Scientist: The starting design is a 63-residue minibinder against a bacterial DUF4280 domain-containing protein.

Target: MGYLVCDGATISCAGSVGQSSCSLTVLNAMITSDDNAQATIMDYVPYMNVASFGQCNLSSNPMVAAATAAALGVHTPVTCVPMTVSPWIVGSPTITVNNLPALTDDSTLMCTWGGSISVDDAGQSVVEY

Starting binder: SRPRTRLIARYTAKRKPKIVAFLRKLAEQNNWDKEEVERQLKEFMALPDKEEGRALFVFTEEQ

Predicted starting complex, target first:
């Protein structure tokens, strides 16, 4: 049992320094739960829906690799640029918004460098699925 | 049989109208059985006012 995810949800990246978080932004206010727009699996677009997670710690991030090389091999995180290029997995199997699965708090999102993004707070505690 | 969608709403008297509006919009988007939706929403609105309550909704797709 979990919550549907809305605008203002707290999401975090496992690949970020300190597993840092940001707020999910949902631009389509067609359906709202407790005054916050309902998210779908398509709310994954960098800098529209998903912001920077602060500092990225992933060795597979080429900017981390470059910064580390410049620091003579000392592991050096860099500013996160959220390279989220695919939708959330998997959303609700039964609830849709605009013919898209509604986003659920058990959904995950991956960036290109393998950072796993998860929902820490759904942004509302009124509607459970 | 058709799949069922289960939702639980945590409500106060103040929040009931917002929950009804939300569920009506979802019902449109998911083509849930209109008679079933309206029956459950009427029953929900008729529930006694509480500081905080929980209501279960179970919807199926329109035939």
């Amino acid at each position: 049992m979990g919550y549907l995810v809305c605008d203002g949800a707290t999401i975090s990246c496992a690949g970020s320094v300190g597993q840092s978080s940001c707020s999910l932004t949902v631009l389509n206010a067609m359906i709202t739960s407790d005054d916050n727009a309902q998210a779908t699996i398509m709310d994954y677009v960098p800098y529209m829906n998903v912001a920077s997670f602060g500092q990225c710690n992933l060795s597979s991030n080429p900017m981390v690799a470059a910064a580390t090389a410049a620091a003579l091999g000392v592991h050096t995180p860099v500013t996160c640029v959220p390279m989220t290029v695919s939708p959330w997995i998997v959303g609700s199997p039964t609830i849709t918004v605009n013919n898209l699965p509604a986003l659920t708090d058990d959904s995950t999102l991956m960036c290109t460098w393998g950072g796993s993004i998860s929902v820490d707070d759904a942004g509302q505690s009124v509607v459970e699925y | 049989s058709r799949p069922r969608t289960r939702l639980i709403a945590r409500y106060t008297a103040k929040r009931k109208p917002k929950i009804v509006a939300f569920l009506r919009k979802l019902a449109e988007q998911n083509n849930w059985d209109k008679e079933e939706v309206e029956r459950q929403l009427k029953e929900f609105m008729a529930l006694p006012d509480k500081e905080e309550g929980r209501a279960l909704f179970v919807f199926t797709e329109e035939q």

How does it sit?

Colleague: Every structure and outcome here is a prediction, unsupported by measured affinities. The binder's first strand pairs with the target's C-terminal stretch, through backbone hydrogen bonds from Ile8 to target Glu128 and Arg10 to target Val126. Its first helix lays Phe22, Lys25, Leu26 and Gln29 around target Ile31, while Arg15 and Lys18 form salt bridges with target Asp34 and Asp35.

Scientist: What happens when the binder takes p.Thr5Val, p.Ile8Arg and p.Phe22Met?

Colleague: A predicted loss. Strand positions 5 and 8 keep their contacts, but Met22 reaches only target Ser33 and Val127, giving up the ring's packing on Leu4, Ile31 and Thr32. Thinner packing might contribute, though no mutation is isolated.

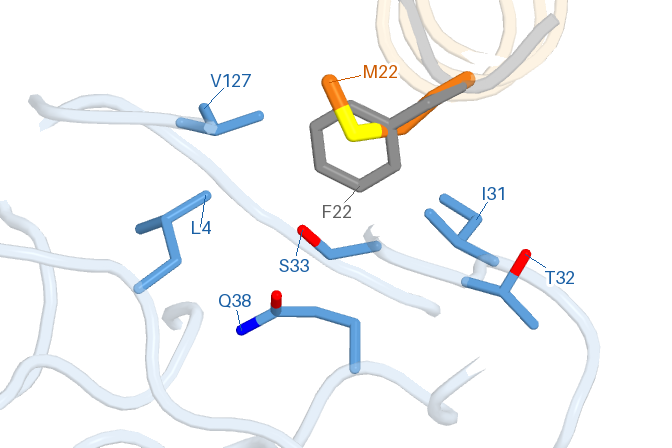
Binder p.Phe22Met near target Ile31, Ser33 and Val127, with the old side chain gray, the new orange and target residues blue. Only one of the repeated predictions is pictured each time, with dashes for its possible hydrogen bonds; some don't hold up in repeat predictions, and the text doesn't count them.

Scientist: And p.Arg2Pro with p.Ile8Arg?

Colleague: Essentially no predicted change, so the start remains the incumbent. Loop position 2 has no steady contact either way. Arg8 keeps the backbone bond to target Glu128, which needs no particular side chain, while binder Arg54 loses its salt bridge there.

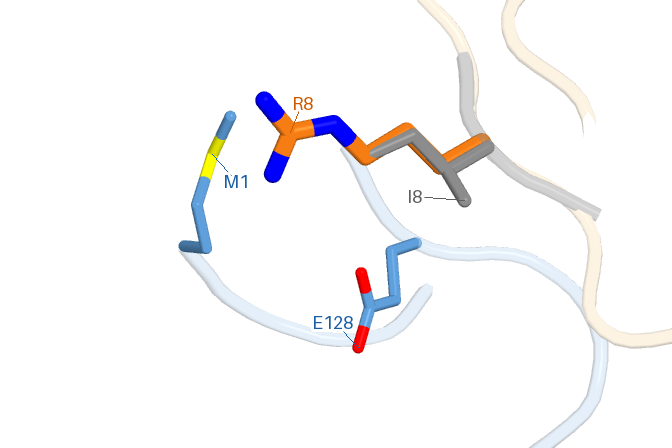
Binder p.Ile8Arg beside target Met1 and Glu128.

Scientist: How about p.Arg10Asp, p.Leu26Val and p.Asn30Leu?

Colleague: The predicted loss is large, with no reliable placement. Valine shortens the side chain that met target Ile31 and Ile95, leucine lacks Asn30's hydrogen-bonding amide beside target Thr96, and Asp10 brings negative charge toward an acidic stretch. Any could matter.

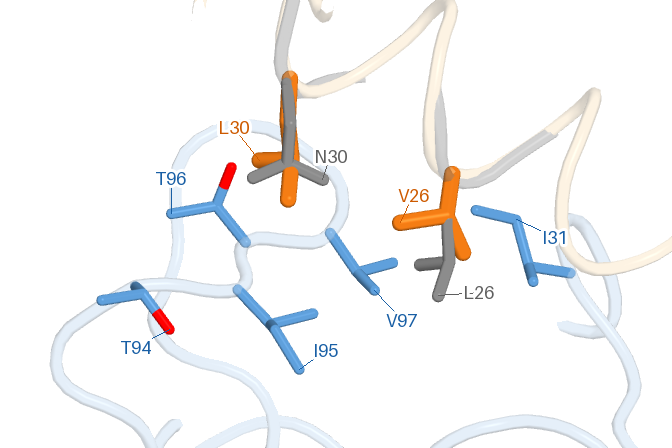
Binder p.Asn30Leu and p.Leu26Val overlaid on the incumbent's pose, near target Ile31, Ile95 and Thr96.

Scientist: What do p.Thr5Val and p.Asn30Ser do?

Colleague: They give a predicted loss. Val5 packs as threonine did. The shorter Ser30 keeps a hydrogen bond to target Thr96's backbone but drops asparagine's other contacts with that residue. Binder Leu7 leaves target Ile95, while binder Trp32 picks it up.

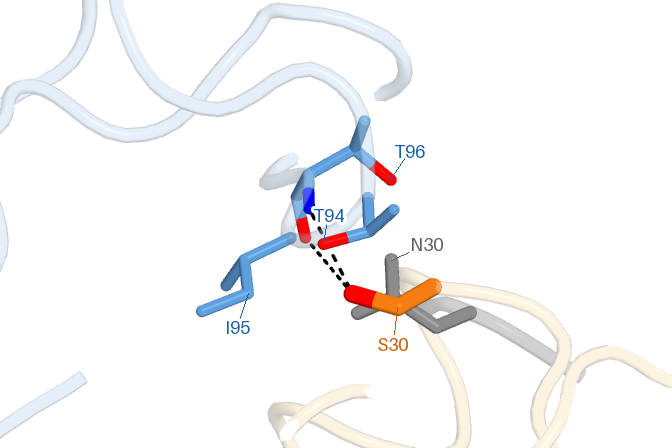
Binder p.Asn30Ser beside target Thr94, Ile95 and Thr96.

Scientist: Suppose the candidate carries p.Leu7Pro and p.Lys25Asp?

Colleague: That is a large predicted loss, and the pose becomes uncertain. Leu7 lay against target Ile95 and Tyr129, and proline, lacking a backbone NH, may distort the strand. Aspartate also lacks the long carbon chain that Lys25 rested on target Ile31.

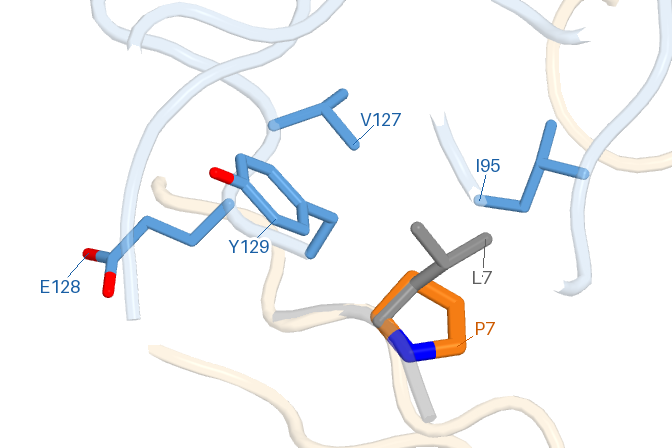
Binder p.Leu7Pro near target Ile95, Val127 and Tyr129.

Scientist: What about p.Ala9Leu and p.Lys18Tyr?

Colleague: A loss is predicted. Ala9 only grazed target Val126, whereas Leu9 packs against Val127. However, uncharged Tyr18 gives up the salt bridge to target Asp35 and finds no steady partner, which may outweigh the added packing.

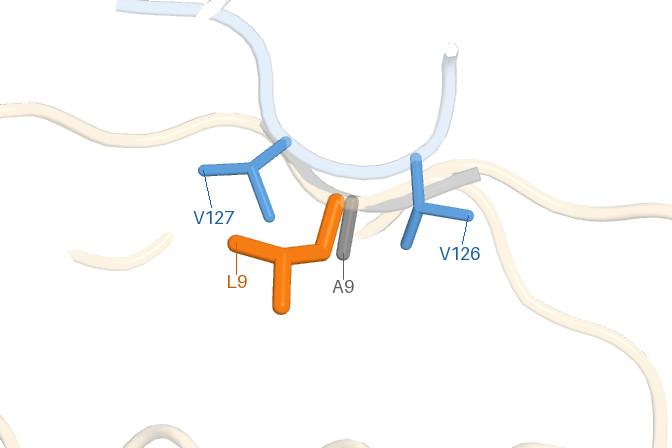
Binder p.Ala9Leu beside target Val126 and Val127.

Scientist: Where do p.Leu7Asp, p.Arg10Gln, p.Arg15Met and p.Phe22Leu lead?

Colleague: To a large predicted loss, without a dependable pose. Asp7 puts charge where leucine met hydrophobic side chains, Gln10 alters a strand-pairing residue, Met15 cannot form the salt bridge to target Asp34, and Leu22 removes the ring. Their effects cannot be separated.

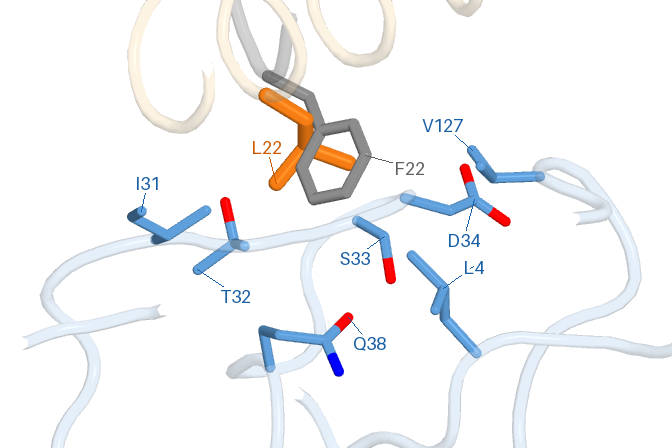
Binder p.Phe22Leu overlaid on the incumbent's pose, near target Ile31, Thr32 and Val127.

Scientist: And p.Ala9Ile, p.Phe22Met and p.Asn30Ser together?

Colleague: A predicted gain, and all three carry forward. Ile9, whose branched shape suits strands, packs against target Val127. Met22 touches only that valine, and Ser30 keeps just the backbone bond to target Thr96. New hydrogen bonds join binder Thr5 to target Thr94 and binder Arg10 to target Ser125, suggesting a better-seated strand. Met22 and Ser30 each appeared in a losing candidate, but both of those also had Val5, which cannot offer threonine's hydroxyl.

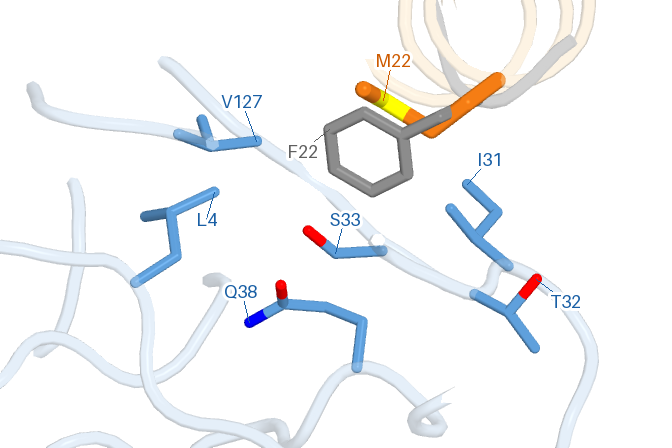
Binder p.Phe22Met near target Ile31, Thr32 and Val127.

Scientist: From there, what about p.Ile9Val, p.Met22Phe, p.Ser30Asn and p.Lys34Glu?

Colleague: This brings a predicted loss. Phe22 and Asn30 recover broader contacts, and position 34 stays off the interface. The smaller Val9 no longer packs on target Val127, and the hydrogen bonds to target Thr94 and Ser125 disappear. Strand seating may matter more than extra helix contacts.

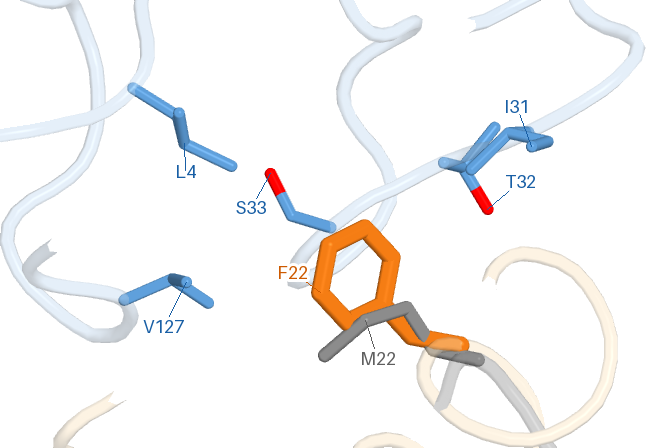
Binder p.Met22Phe near target Ile31, Ser33 and Val127.

Scientist: How do p.Arg4Tyr, p.Ile8Leu, p.Gln29Phe and p.Arg54Trp fare?

Colleague: The prediction is a large loss, with no settled pose. Position 4 was marginal, and Leu8 could still pair through its backbone. Likelier causes are losing Gln29's amide, with its hydrogen bond to target Asn98's backbone, or Arg54's salt bridge to target Glu128.

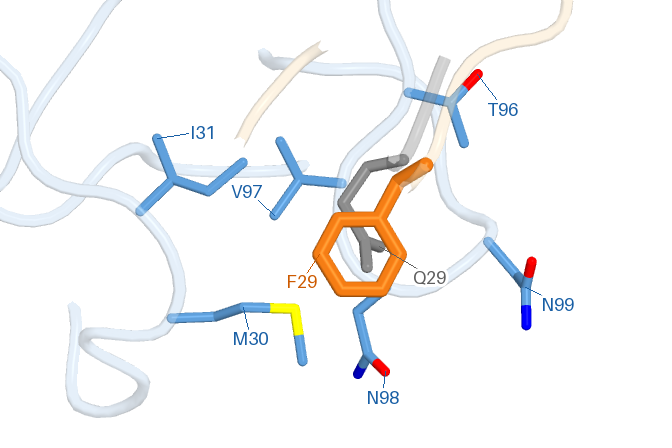
Binder p.Gln29Phe overlaid on the incumbent's pose, near target Ile31, Val97 and Asn98.

Scientist: What comes of p.Ile8Arg with p.Ala27Gly?

Colleague: A predicted gain, making this the incumbent. Arg8 keeps the backbone bond to target Glu128 but loses isoleucine's packing there, and position 27 has no steady contact before or after. Positive charge near glutamate might help, but no new salt bridge appears, so the contacts leave this unexplained.

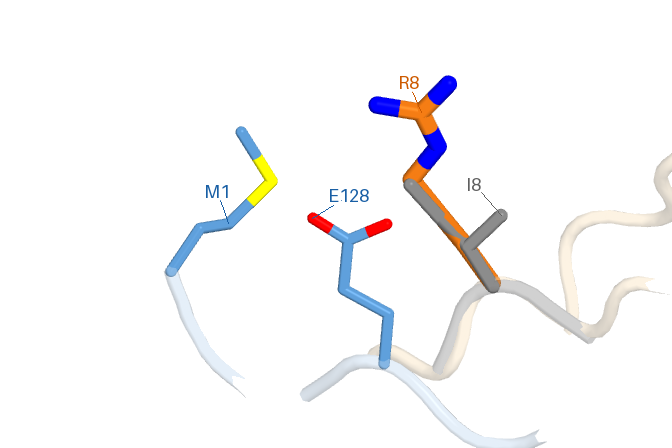
Binder p.Ile8Arg next to target Met1 and Glu128.

Scientist: And p.Arg8Ile, p.Met22Phe, p.Gln29Val and p.Ser30Gln?

Colleague: These produce a large predicted loss and an unreliable pose. Ile8 and Phe22 were both accommodated earlier, so suspicion falls on the helix end. Valine lacks Gln29's reach and polarity near target Asn98, and glutamine may be too long to reproduce Ser30's bond to target Thr96.

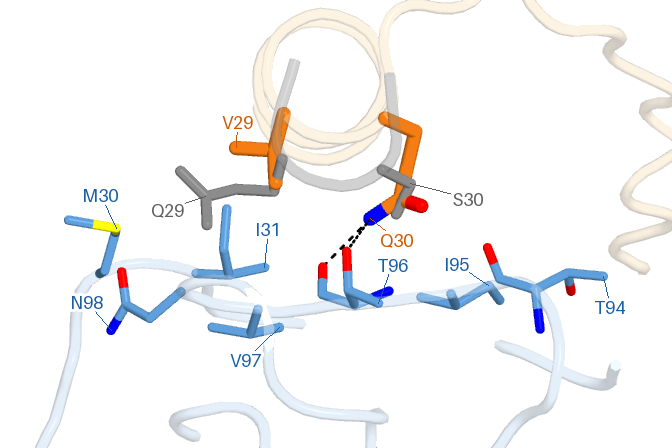
Binder p.Gln29Val and p.Ser30Gln near target Ile31, Thr96 and Asn98.

Scientist: What if the mutations are p.Thr5Arg and p.Leu7Ser?

Colleague: A large loss is predicted, with the binder's position unresolved. Thr5 hydrogen-bonded to target Thr94 and packed on Ile95, while Leu7 met target Tyr129. A long charged residue and a small polar one probably cover that largely hydrophobic surface poorly.

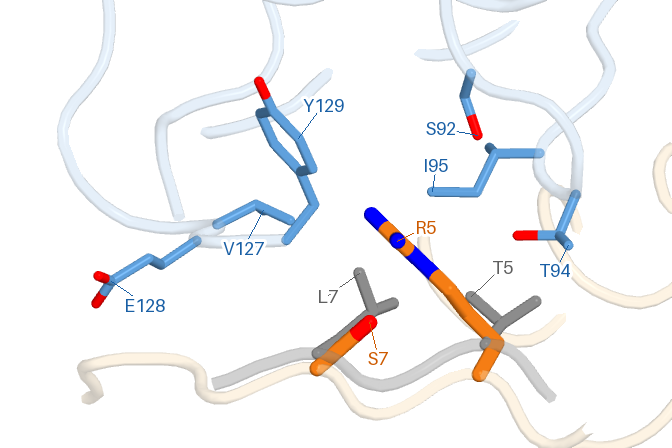
Binder p.Thr5Arg and p.Leu7Ser overlaid on the incumbent's pose, near target Thr94, Ile95 and Tyr129.

Scientist: How about p.Arg6Gly, p.Lys34Pro, p.Leu56Pro and p.Thr60His?

Colleague: They yield a predicted gain and join the incumbent. Position 6 still only brushes the target, and the others make no steady contact. Yet binder Leu7 now packs against target Val127, and binder Arg8 forms a salt bridge with target Glu128. The effect seems indirect, perhaps a shift in the strand, and no single mutation earns the credit.

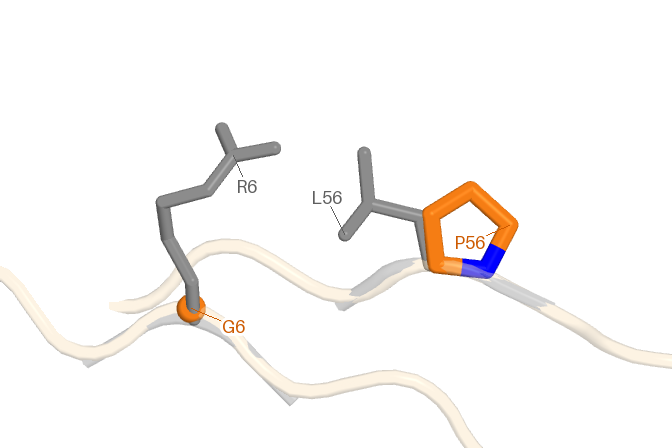
Binder p.Arg6Gly and p.Leu56Pro, with no target residue near enough to draw.

Scientist: What do p.Thr5Tyr, p.Lys25Val, p.Leu26Trp and p.Trp32Ser change?

Colleague: The prediction stays about level, so the incumbent stands. Leu26 touched only target Ile31, whereas Trp26 also reaches Leu4, Gln38, Ile95 and Val97 and hydrogen-bonds to Thr32's backbone. Meanwhile Tyr5 loses the bond to target Thr94, Val25 hardly reaches the target, and Ser32 drops a marginal contact. Binder Ile9 also leaves target Val127, so the trades may cancel.

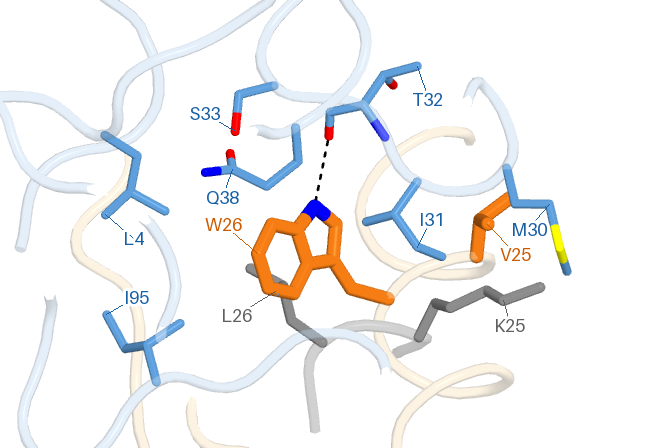
Binder p.Leu26Trp and p.Lys25Val near target Leu4, Ile31 and Ile95.

Scientist: And p.Leu7Ala, p.Arg10Ala, p.Arg15Phe and p.Lys25Arg?

Colleague: A large predicted loss, leaving no trustworthy pose. Arg25 is a conservative replacement beside target Ile31. The others remove side chains that packed on target Val127 and Tyr129, hydrogen-bonded to Ser125 and paired with Asp34, plausibly too much at once.

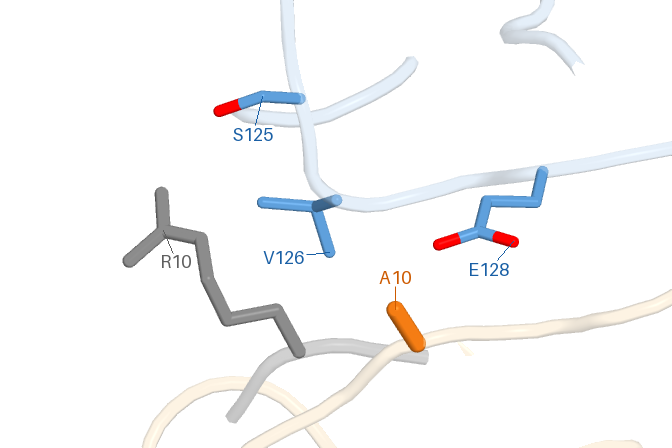
Binder p.Arg10Ala beside target Ser125, Val126 and Glu128.

Scientist: What follows from p.Arg8Ala, p.Ile9Leu and p.Arg15Tyr?

Colleague: Prediction shows a large loss and no clear placement. Neither Ala8 nor Tyr15 can sustain the arginines' salt bridges to target Glu128 and Asp34. Leu9 packed on target Val127 earlier, as isoleucine does, so the missing charges seem the likelier cause.

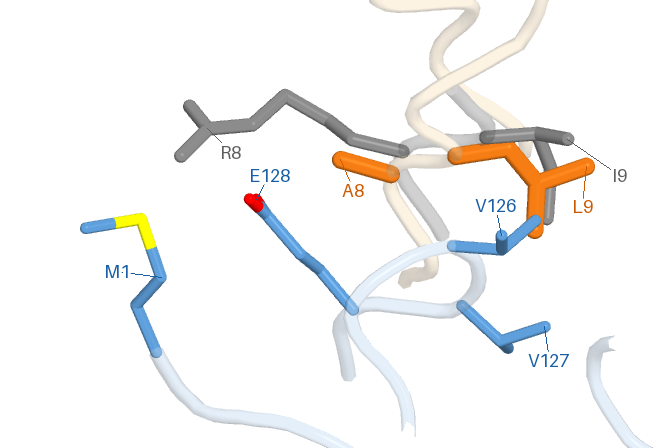
Binder p.Arg8Ala and p.Ile9Leu near target Val127 and Glu128.

Scientist: How does a candidate with p.Arg4Pro, p.Gly6Arg and p.Ser30Asn do?

Colleague: It takes a large predicted loss. Positions 4 and 6 remain peripheral, and Asn30 regains contacts with target Thr96. But the strand loses Thr5's hydrogen bond to target Thr94, Leu7's packing on target Val127 and Arg8's salt bridge. Again, the strand's fit appears to count for more.

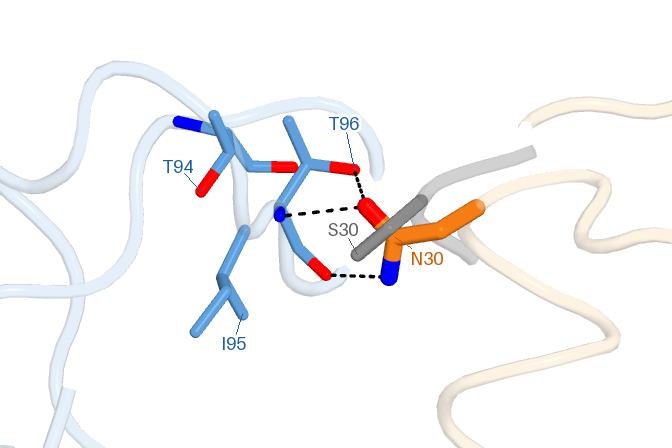
Binder p.Ser30Asn next to target Thr94, Ile95 and Thr96.

Scientist: And p.Leu7Tyr with p.Lys18Arg?

Colleague: The result is a large predicted loss, with the pose in doubt. Tyrosine may be too bulky for leucine's place against target Val127 and Tyr129. Arg18 retains the charge that paired with target Asp35, making position 7 the stronger suspect, though neither is tested alone.

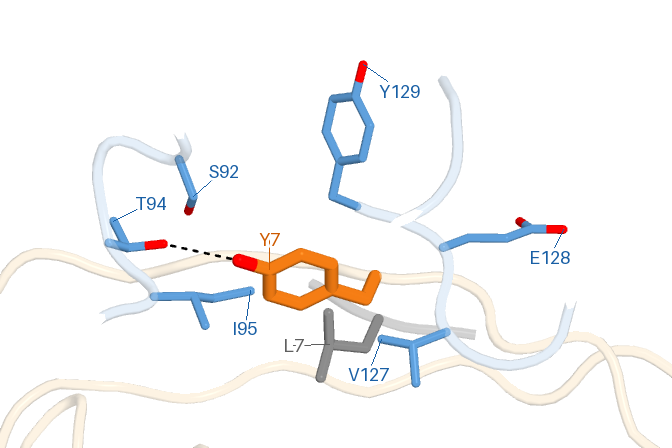
Binder p.Leu7Tyr near target Ile95, Val127 and Tyr129.

Scientist: Which design comes out best?

Colleague: The incumbent, carrying p.Arg6Gly, p.Ile8Arg, p.Ala9Ile, p.Phe22Met, p.Ala27Gly, p.Asn30Ser, p.Lys34Pro, p.Leu56Pro and p.Thr60His. It shows a large predicted gain over the start, with a confidently modelled interface.

Final binder: SRPRTGLRIRYTAKRKPKIVAMLRKLGEQSNWDPEEVERQLKEFMALPDKEEGRAPFVFHEEQ

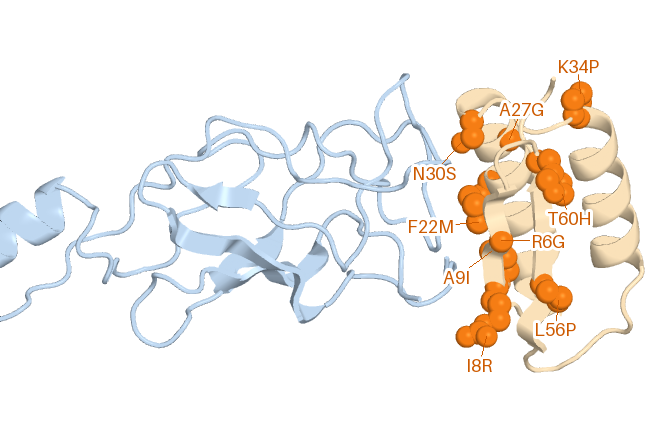
The final complex, with the target pale blue, the binder pale orange and side chains differing from the start as orange spheres.

Scientist: So what does this target want?

Colleague: The predictions favor a strand paired with target Val126 and Glu128 through the backbones of binder positions 10 and 8. Medium-sized hydrophobic residues, Leu7, Ile9 and Met22, gather around target Val127. Positive side chains, Arg8, Arg15 and Lys18, meet target Glu128, Asp34 and Asp35. Polar groups on Thr5, Arg10, Gln29 and Ser30 hydrogen-bond to target Thr94, Ser125, Asn98 and Thr96, while Lys25 and Leu26 cover target Ile31.

They disfavor replacing Leu7, Arg10, Arg15, Lys18 or Gln29, although those mutations always came with others, so individual blame is inferred. They also argue against adding helix contacts at the strand's expense, since a larger footprint alone brings no predicted gain here.